# Fitting a nanobody to an Mrr-like domain

How can one binder satisfy nonpolar side chains, exposed backbone and charged groups on the same small surface? That is the problem posed by a site of helices and loops on a bacterial restriction system protein containing an Mrr-like N-terminal domain. All structures and binding effects here are computed, not measured.

Target: MAIPDFQSTMLPLLQFAGDGKEHSLRESIDALADHFRLTEAERKELLPSGYQPILDNRVSWARTYLTRAGLLKSTRRGHYAIADLGRQVLAENPDRLSTRFLMQFEAFREFHTTRRDRSASESVATEEKENQSITPEESLESAYERLREELANEILQQVKAMS

Starting nanobody: QVQLQESGGGLVQAGGSLRLSCAAAGRTSSIISMGWFRQAPGKEREFVGTMNWEDGITYYADSVKGRFIISRDNAKNTVYLQMNSLKPEDTAVYYCAALVRLSRSVLQRFYWGQGTQVTVSS

Predicted complex (target, then binder):
Amino acid sequence: MAIPDFQSTMLPLLQFAGDGKEHSLRESIDALADHFRLTEAERKELLPSGYQPILDNRVSWARTYLTRAGLLKSTRRGHYAIADLGRQVLAENPDRLSTRFLMQFEAFREFHTTRRDRSASESVATEEKENQSITPEESLESAYERLREELANEILQQVKAMS
Amino acid sequence: QVQLQESGGGLVQAGGSLRLSCAAAGRTSSIISMGWFRQAPGKEREFVGTMNWEDGITYYADSVKGRFIISRDNAKNTVYLQMNSLKPEDTAVYYCAALVRLSRSVLQRFYWGQGTQVTVSS
């Protein structure tokens, strides 16, 4: 099974918290890896930068988004529990949580709008990416690889033109 | 599959008490928690309180803390809601809810009772 995208981790993460207990991020990552039946190789697969595992990054951002939407609450450093609003969302038996779904919550709109304003002044395409299944770190790494590819092509064209 | 059957709703004066019951039947071994939500006319359904089945720990919405008490009878797979010091704003349809583990460690679903009306007159 492939490593789940960022938005695909949000509902399972909220469900994991559904017992009302305090959970750590590491505990949550392990539970979601089991839920998605990831192999050891998939659990350890790193971002292209090498900084952290892809799954860890995606679950960390899911926890952040759910917390900013008010569905989770921080209890102490590195720990969280489900909030009353999160219980109400689970009670609807949703099939999926998405960034678009989270926009119904005022606190999340404020968080999401502030983050967009700082980075999105130039990009209509960024709005479509915000609804897609990648994290900010993944988006940054993709943009870097595209830039490197464009530079390599320019150098090749210059070499050809010298003949 | 879990079926929930509620009882105990009714009309009560402000300051009074009422006790709701909810019995679970079916695949009850997979119940994670049982509890209560309520919906007042024109409002969204809101969380009232729940009891975690494994350890008996309860969680309550702030609006009912200190007034409402959740208890259970493990032998009957039954949860109770004791509502004390009732206020007119507690008037709502009260729904029993069971959170049930489906097949994987995190996959779960809520199952609902039919609802029972609680009316608190001033």
């Amino acid at each position: 099974m492939a490593i789940p995208d960022f938005q695909s981790t949000m509902l399972p993460l909220l469900q994991f918290a559904g017992d009302g207990k305090e959970h750590s991020l590491r505990e949550s990552i392990d539970a979601l890896a089991d839920h998605f039946r990831l192999t050891e190789a998939e659990r350890k697969e790193l971002l292209p930068s090498g900084y952290q595992p892809i799954l860890d990054n995606r679950v960390s951002w899911a926890r952040t988004y759910l917390t900013r939407a008010g569905l989770l609450k921080s209890t102490r450093r590195g720990h969280y529990a489900i909030a009353d609003l999160g219980r109400q969302v689970l009670a609807e038996n949703p099939d999926r949580l998405s960034t678009r779904f989270l926009m119904q919550f005022e606190a999340f709109r404020e968080f999401h709008t502030t983050r967009r304003d700082r980075s999105a002044s130039e990009s209509v395409a960024t709005e479509e990416k915000e609804n897609q299944s990648i994290t900010p770190e993944e988006s940054l790494e993709s943009a870097y690889e595209r830039l490197r590819e464009e530079l390599a092509n320019e150098i090749l064209q210059q070499v050809k033109a010298m003949s | 599959q879990v079926q929930l059957q509620e009882s105990g709703g009714g009309l009560v004066q402000a300051g009074g008490s009422l006790r709701l019951s909810c019995a679970a039947a079916g695949r009850t071994s997979s119940i994670i928690s049982m509890g209560w939500f309520r919906q007042a006319p024109g409002k969204e359904r809101e969380f009232v309180g729940t009891m975690n089945w494994e350890d008996g720990i309860t969680y309550y919405a702030d609006s009912v803390k200190g007034r409402f008490i959740i208890s259970r009878d493990n032998a009957k797979n039954t949860v109770y809601l004791q509502m004390n010091s009732l206020k007119p704003e507690d008037t709502a349809v009260y729904y029993c809810a069971a959170l049930v583990r489906l097949s994987r460690s995190v996959l779960q679903r809520f199952y609902w009772g039919q609802g029972t009306q609680v009316t608190v007159s001033s």

Numbering runs sequentially along each chain, without an antibody scheme. Each step applies two binder edits to the running best, initially the starting nanobody.

## The CDR3 and CDR2 contacts

Q: In CDR3, V106 packs against target P12, F16 and H35, while F110 packs against target L90 and A91. Are V106I and F110I neutral for binding?

A: No, they are predicted to be very detrimental. I106 keeps the same partners, but I110 loses target L90, and binder Q108 loses a backbone hydrogen bond to target Q15. Isoleucine may be a poor substitute for the flat ring, though either edit could be responsible.

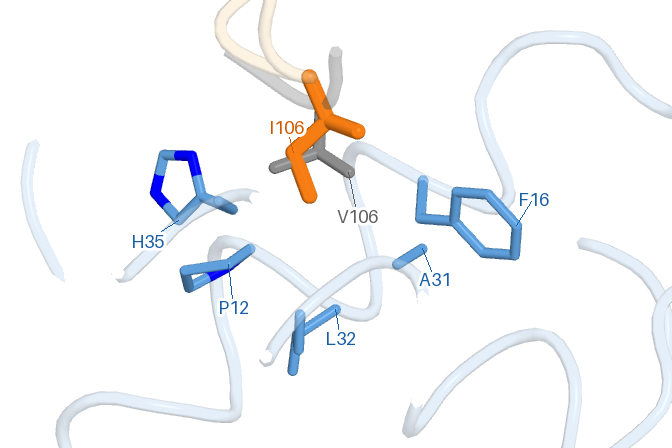
V106I near target P12, F16 and H35, with the old side chain gray, the new one orange and target residues blue. The close-ups each come from a single predicted structure, whose polar contacts are dashed; a bond that most other predictions lack is treated as absent in the text.

Q: In CDR2, Y59 hydrogen-bonds to target G20's backbone and packs against target G20 and R87. In CDR3, R104 grazes target R37. How do Y59D and R104M alter recognition?

A: Predicted recognition worsens. M104 finds no lasting contact. D59 forms a salt bridge with target R87 but leaves G20 and sits near target D84, whose like charge may offset the gain.

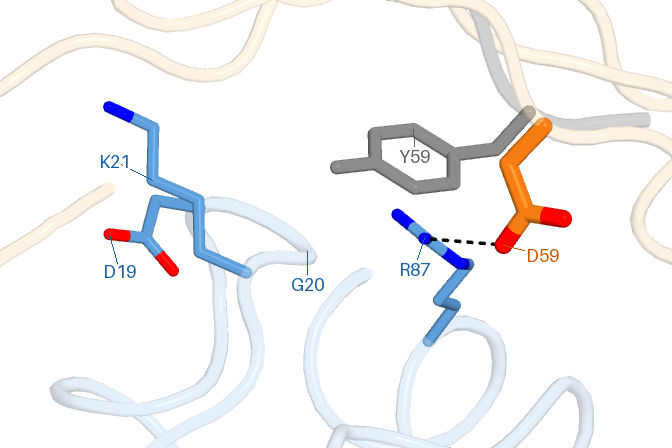
Y59D near target G20 and R87.

Q: D55 in CDR2 forms a salt bridge with target K21, and L99 in CDR3 rests against target G18. Suppose D55E and L99I were introduced: what would happen to binding?

A: It would probably weaken greatly. The model cannot place this binder reliably, so contacts offer no explanation. Both edits preserve chemical character, which suggests that length or branching matters.

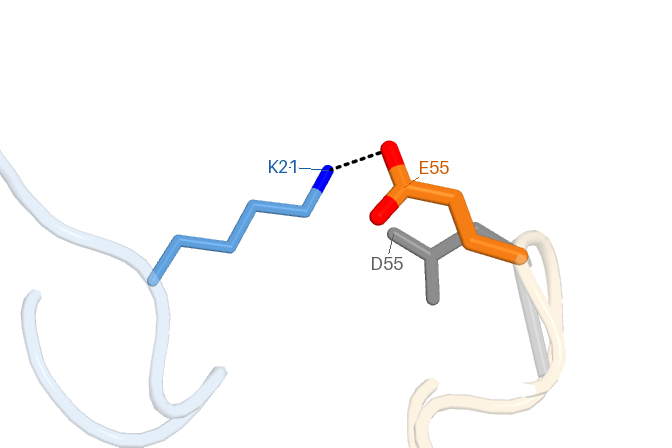
D55E near target K21.

Q: S105 in CDR3 has no lasting contact, while F110 lies against target L90 and A91. In the model, do S105K and F110L tighten or loosen the complex?

A: They loosen the modelled complex greatly, leaving its arrangement uncertain. Losing the ring may matter again, but so may the added charge.

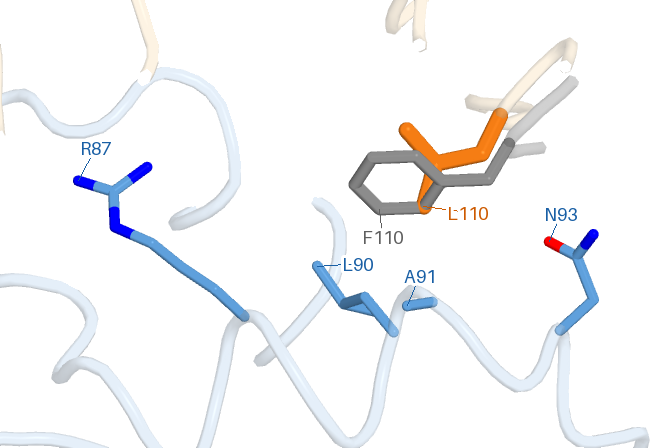
F110L near target L90 and A91.

Q: In CDR2, T50 brushes target R87 and D55 pairs with target K21. Are T50F and D55N neutral?

A: No, the predicted harm is large. F50 gains nothing, and uncharged N55 only skims K21. Binder F47 also loses its backbone hydrogen bond to target Q88, and V106 slips off target P12. The missing salt bridge and the added bulk are both plausible causes.

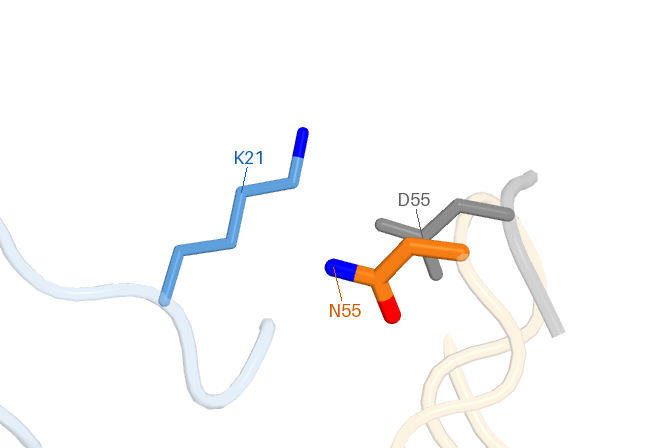
D55N near target K21.

## Around target A91, G20 and Q15

Q: L107 in CDR3 grazes target Q15 and H35. F110 packs against target L90 and A91, and its backbone hydrogen-bonds to target N93. How do L107A and F110Y alter recognition?

A: Predicted recognition improves, and this pair joins the running best. Tyrosine keeps the ring and adds a hydroxyl, while alanine trims a little-used side chain. The contacts stay the same, so they do not explain the gain.

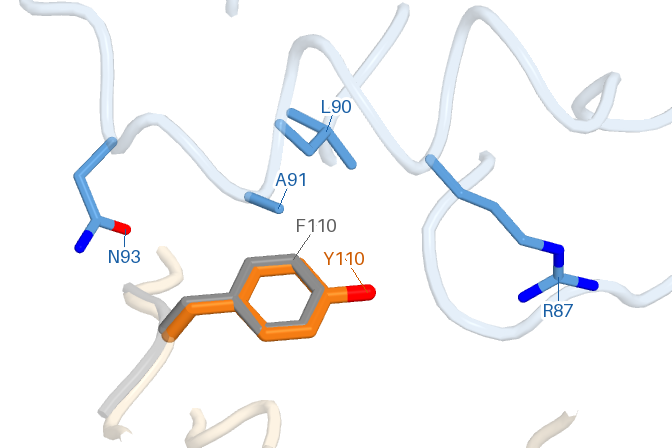
F110Y near target L90, A91 and N93.

Q: D55 pairs with target K21, and Y59 lies against target G20 and R87. Suppose D55N and Y59I were introduced: what would follow?

A: Binding would probably weaken greatly. N55 again loses the salt bridge. I59 still packs against G20 but loses R87 and the hydrogen bond. Two large losses sharing D55N cast suspicion on that edit without isolating it.

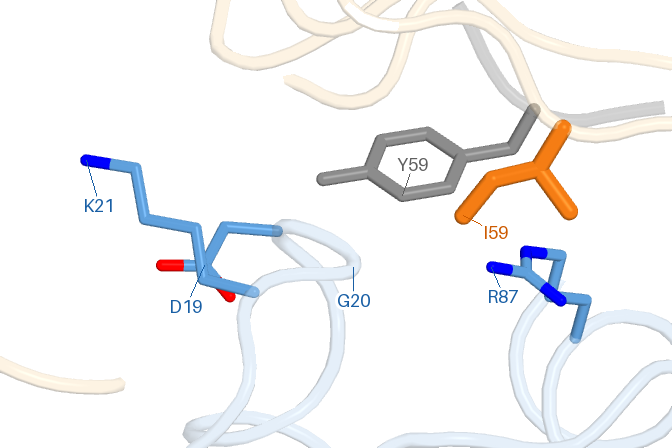
Y59I near target G20 and R87.

Q: I32 in CDR1 packs against target D19, and A107 grazes target Q15 and H35. Do I32G and A107I tighten or loosen the modelled complex?

A: They loosen it greatly in the model. G32 loses D19. I107 now packs against Q15 and H35, but binder Q108 stops packing against Q15, so the new contact may simply displace a useful one.

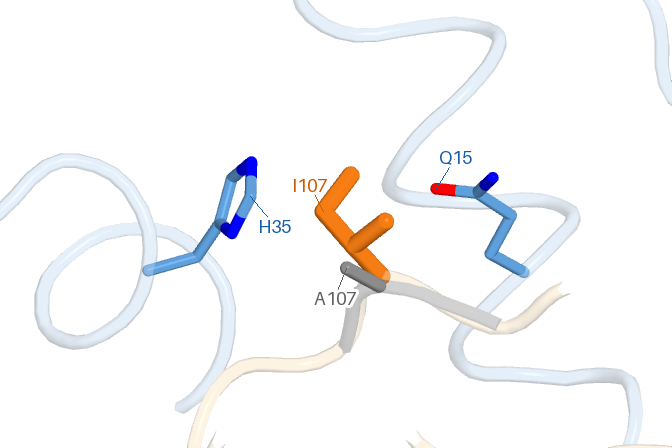
A107I near target Q15 and H35.

Q: Q108 in CDR3 packs against target Q15 and hydrogen-bonds with it, while Y110 covers target L90 and A91. Are Q108D and Y110W neutral?

A: No, they are predicted to be very detrimental, and no reliable arrangement emerges. Aspartate may be ill suited to bonding with Q15's backbone, or tryptophan may be too large.

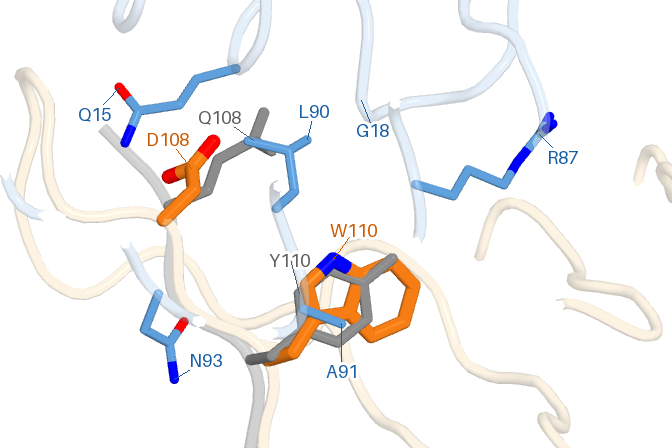
Q108D and Y110W near target Q15, L90 and A91.

## The target loops at D19 and N93

Q: N52 in CDR2 hydrogen-bonds to target D19's backbone, and R109 in CDR3 packs against target N93. How do N52I and R109H alter recognition?

A: Predicted recognition worsens. H109 keeps its packing and adds a hydrogen bond to N93. I52 packs against D19 but has no polar side chain to offer its backbone, which may be the greater cost.

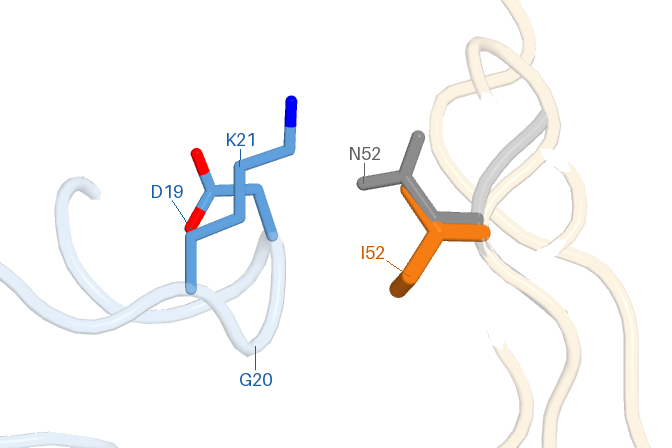
N52I near target D19.

Q: A107 brushes target Q15 and H35, and Y110 rests on target L90 and A91. Suppose A107T and Y110L were introduced: what would happen?

A: Binding would probably weaken greatly, and the binder's placement becomes uncertain. This is the second such result with leucine at 110, although threonine, branched close to the backbone like I107, may contribute.

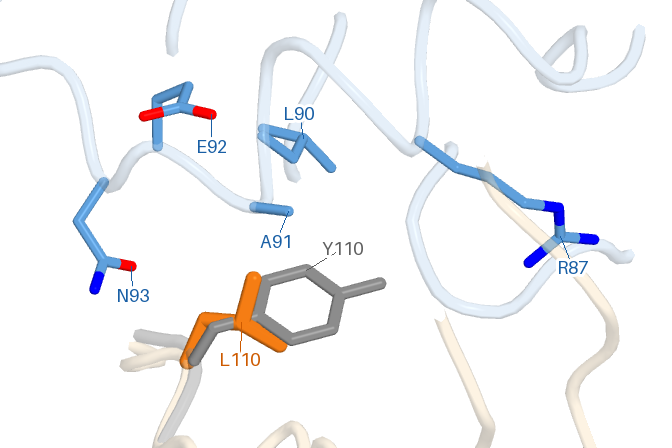
Y110L, laid onto the earlier design's pose, near target L90 and A91.

Q: S33 in CDR1 has no lasting contact, and L99 packs against target G18. Do S33T and L99N tighten or loosen the modelled complex?

A: They tighten it in the model, and both are carried into the running best. T33 packs against target D19, N99 only skims G18, and binder V106 gains contact with target Q15. Threonine's extra methyl may fill a gap, or asparagine may let CDR3 settle more closely.

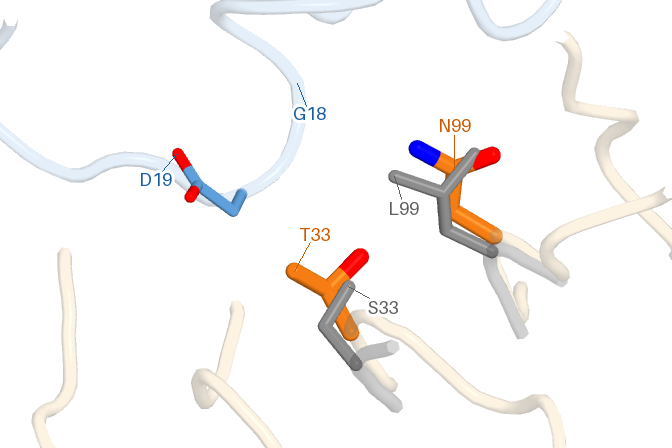
S33T and L99N near target G18 and D19.

## Beside target G20, K21 and H35

Q: Y59 hydrogen-bonds to target G20 and packs against target R87, while A107 grazes target Q15 and H35. Are Y59N and A107S neutral?

A: Yes, they are predicted to be about neutral, and the running best stands. S107 touches as lightly as alanine, and N59 only brushes G20 and R87. Y59's contacts therefore seem dispensable, which points further toward D55N as the trouble when it accompanies Y59I.

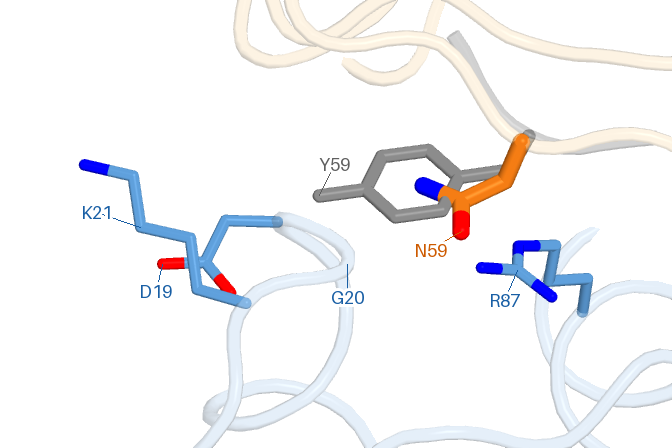
Y59N near target G20 and R87.

Q: D55 pairs with target K21, and Y110 packs against target L90 and A91. How do D55K and Y110K alter recognition?

A: Predicted recognition worsens greatly, with no dependable placement of the binder. Lysine at 55 would likely repel K21, and lysine at 110 would bring charge to a nonpolar patch.

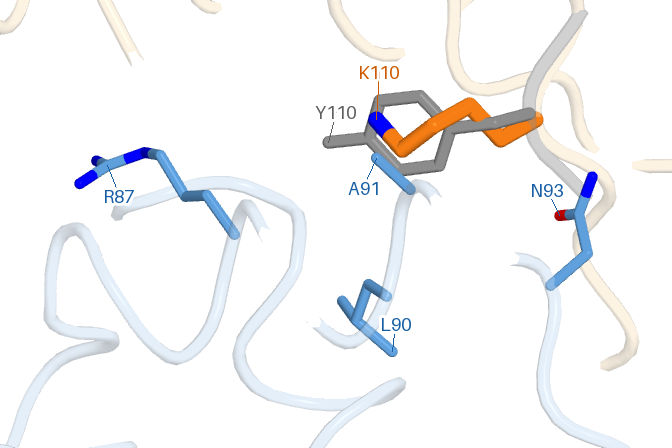
Y110K, laid onto the earlier design's pose, near target L90 and A91.

Q: In the running best, S105 packs against and hydrogen-bonds to target H35, while A107 grazes target Q15 and H35. Suppose S105G and A107L were introduced: what would happen?

A: Binding would probably change little, so neither edit is kept. G105 and L107 touch only lightly, but binder V106 gains a backbone hydrogen bond to H35, perhaps replacing serine's. Leucine's harmless return hints that F110Y drives the earlier gain, though no step tests it alone.

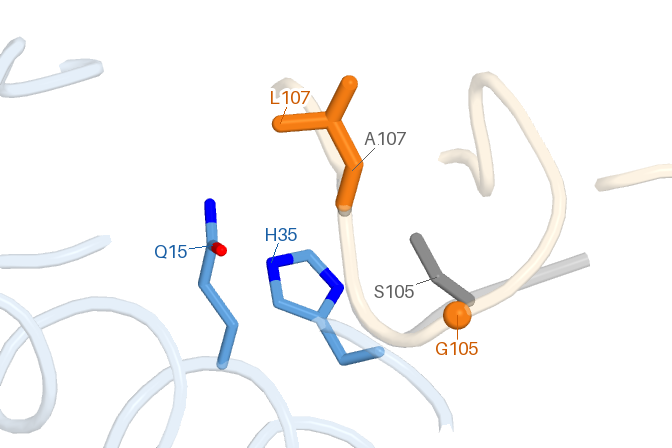
S105G and A107L near target Q15 and H35.

## The whole interface

The overall best design carries S33T, L99N, L107A and F110Y. It is predicted to bind far better than the start, with a confidently modelled interface.

Final nanobody: QVQLQESGGGLVQAGGSLRLSCAAAGRTSSIITMGWFRQAPGKEREFVGTMNWEDGITYYADSVKGRFIISRDNAKNTVYLQMNSLKPEDTAVYYCAANVRLSRSVAQRYYWGQGTQVTVSS

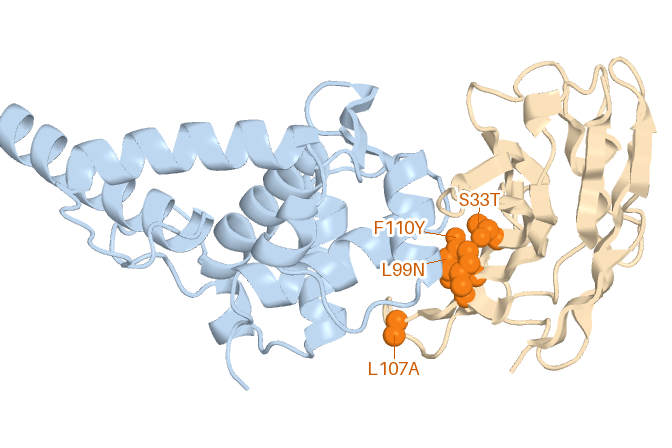
The final complex, with the target pale blue, the binder pale orange and the changed side chains as orange spheres.

Because edits come in pairs, each preference is an inference. The predictions favor tyrosine, or else phenylalanine, at binder position 110 against target L90 and A91, and aspartate at 55 joining binder E54 at target K21. They favor keeping V106 against target P12, F16 and H35, and Q108 bonded to target Q15. Around target G18 and D19, they favor I32 and T33 for packing, N52 for a hydrogen bond, and polar N99. Framework residues F37, F47 and W112, never edited, supply broad nonpolar contact across target R87, Q88 and A91.

Binder positions 59, 105 and 107 appear more forgiving. Even so, the predictions favor avoiding negative charge at 59 near target D84, lysine at 105, and isoleucine or threonine at 107. Above all, they argue against replacing D55 or putting an aliphatic, charged or oversized side chain at 110.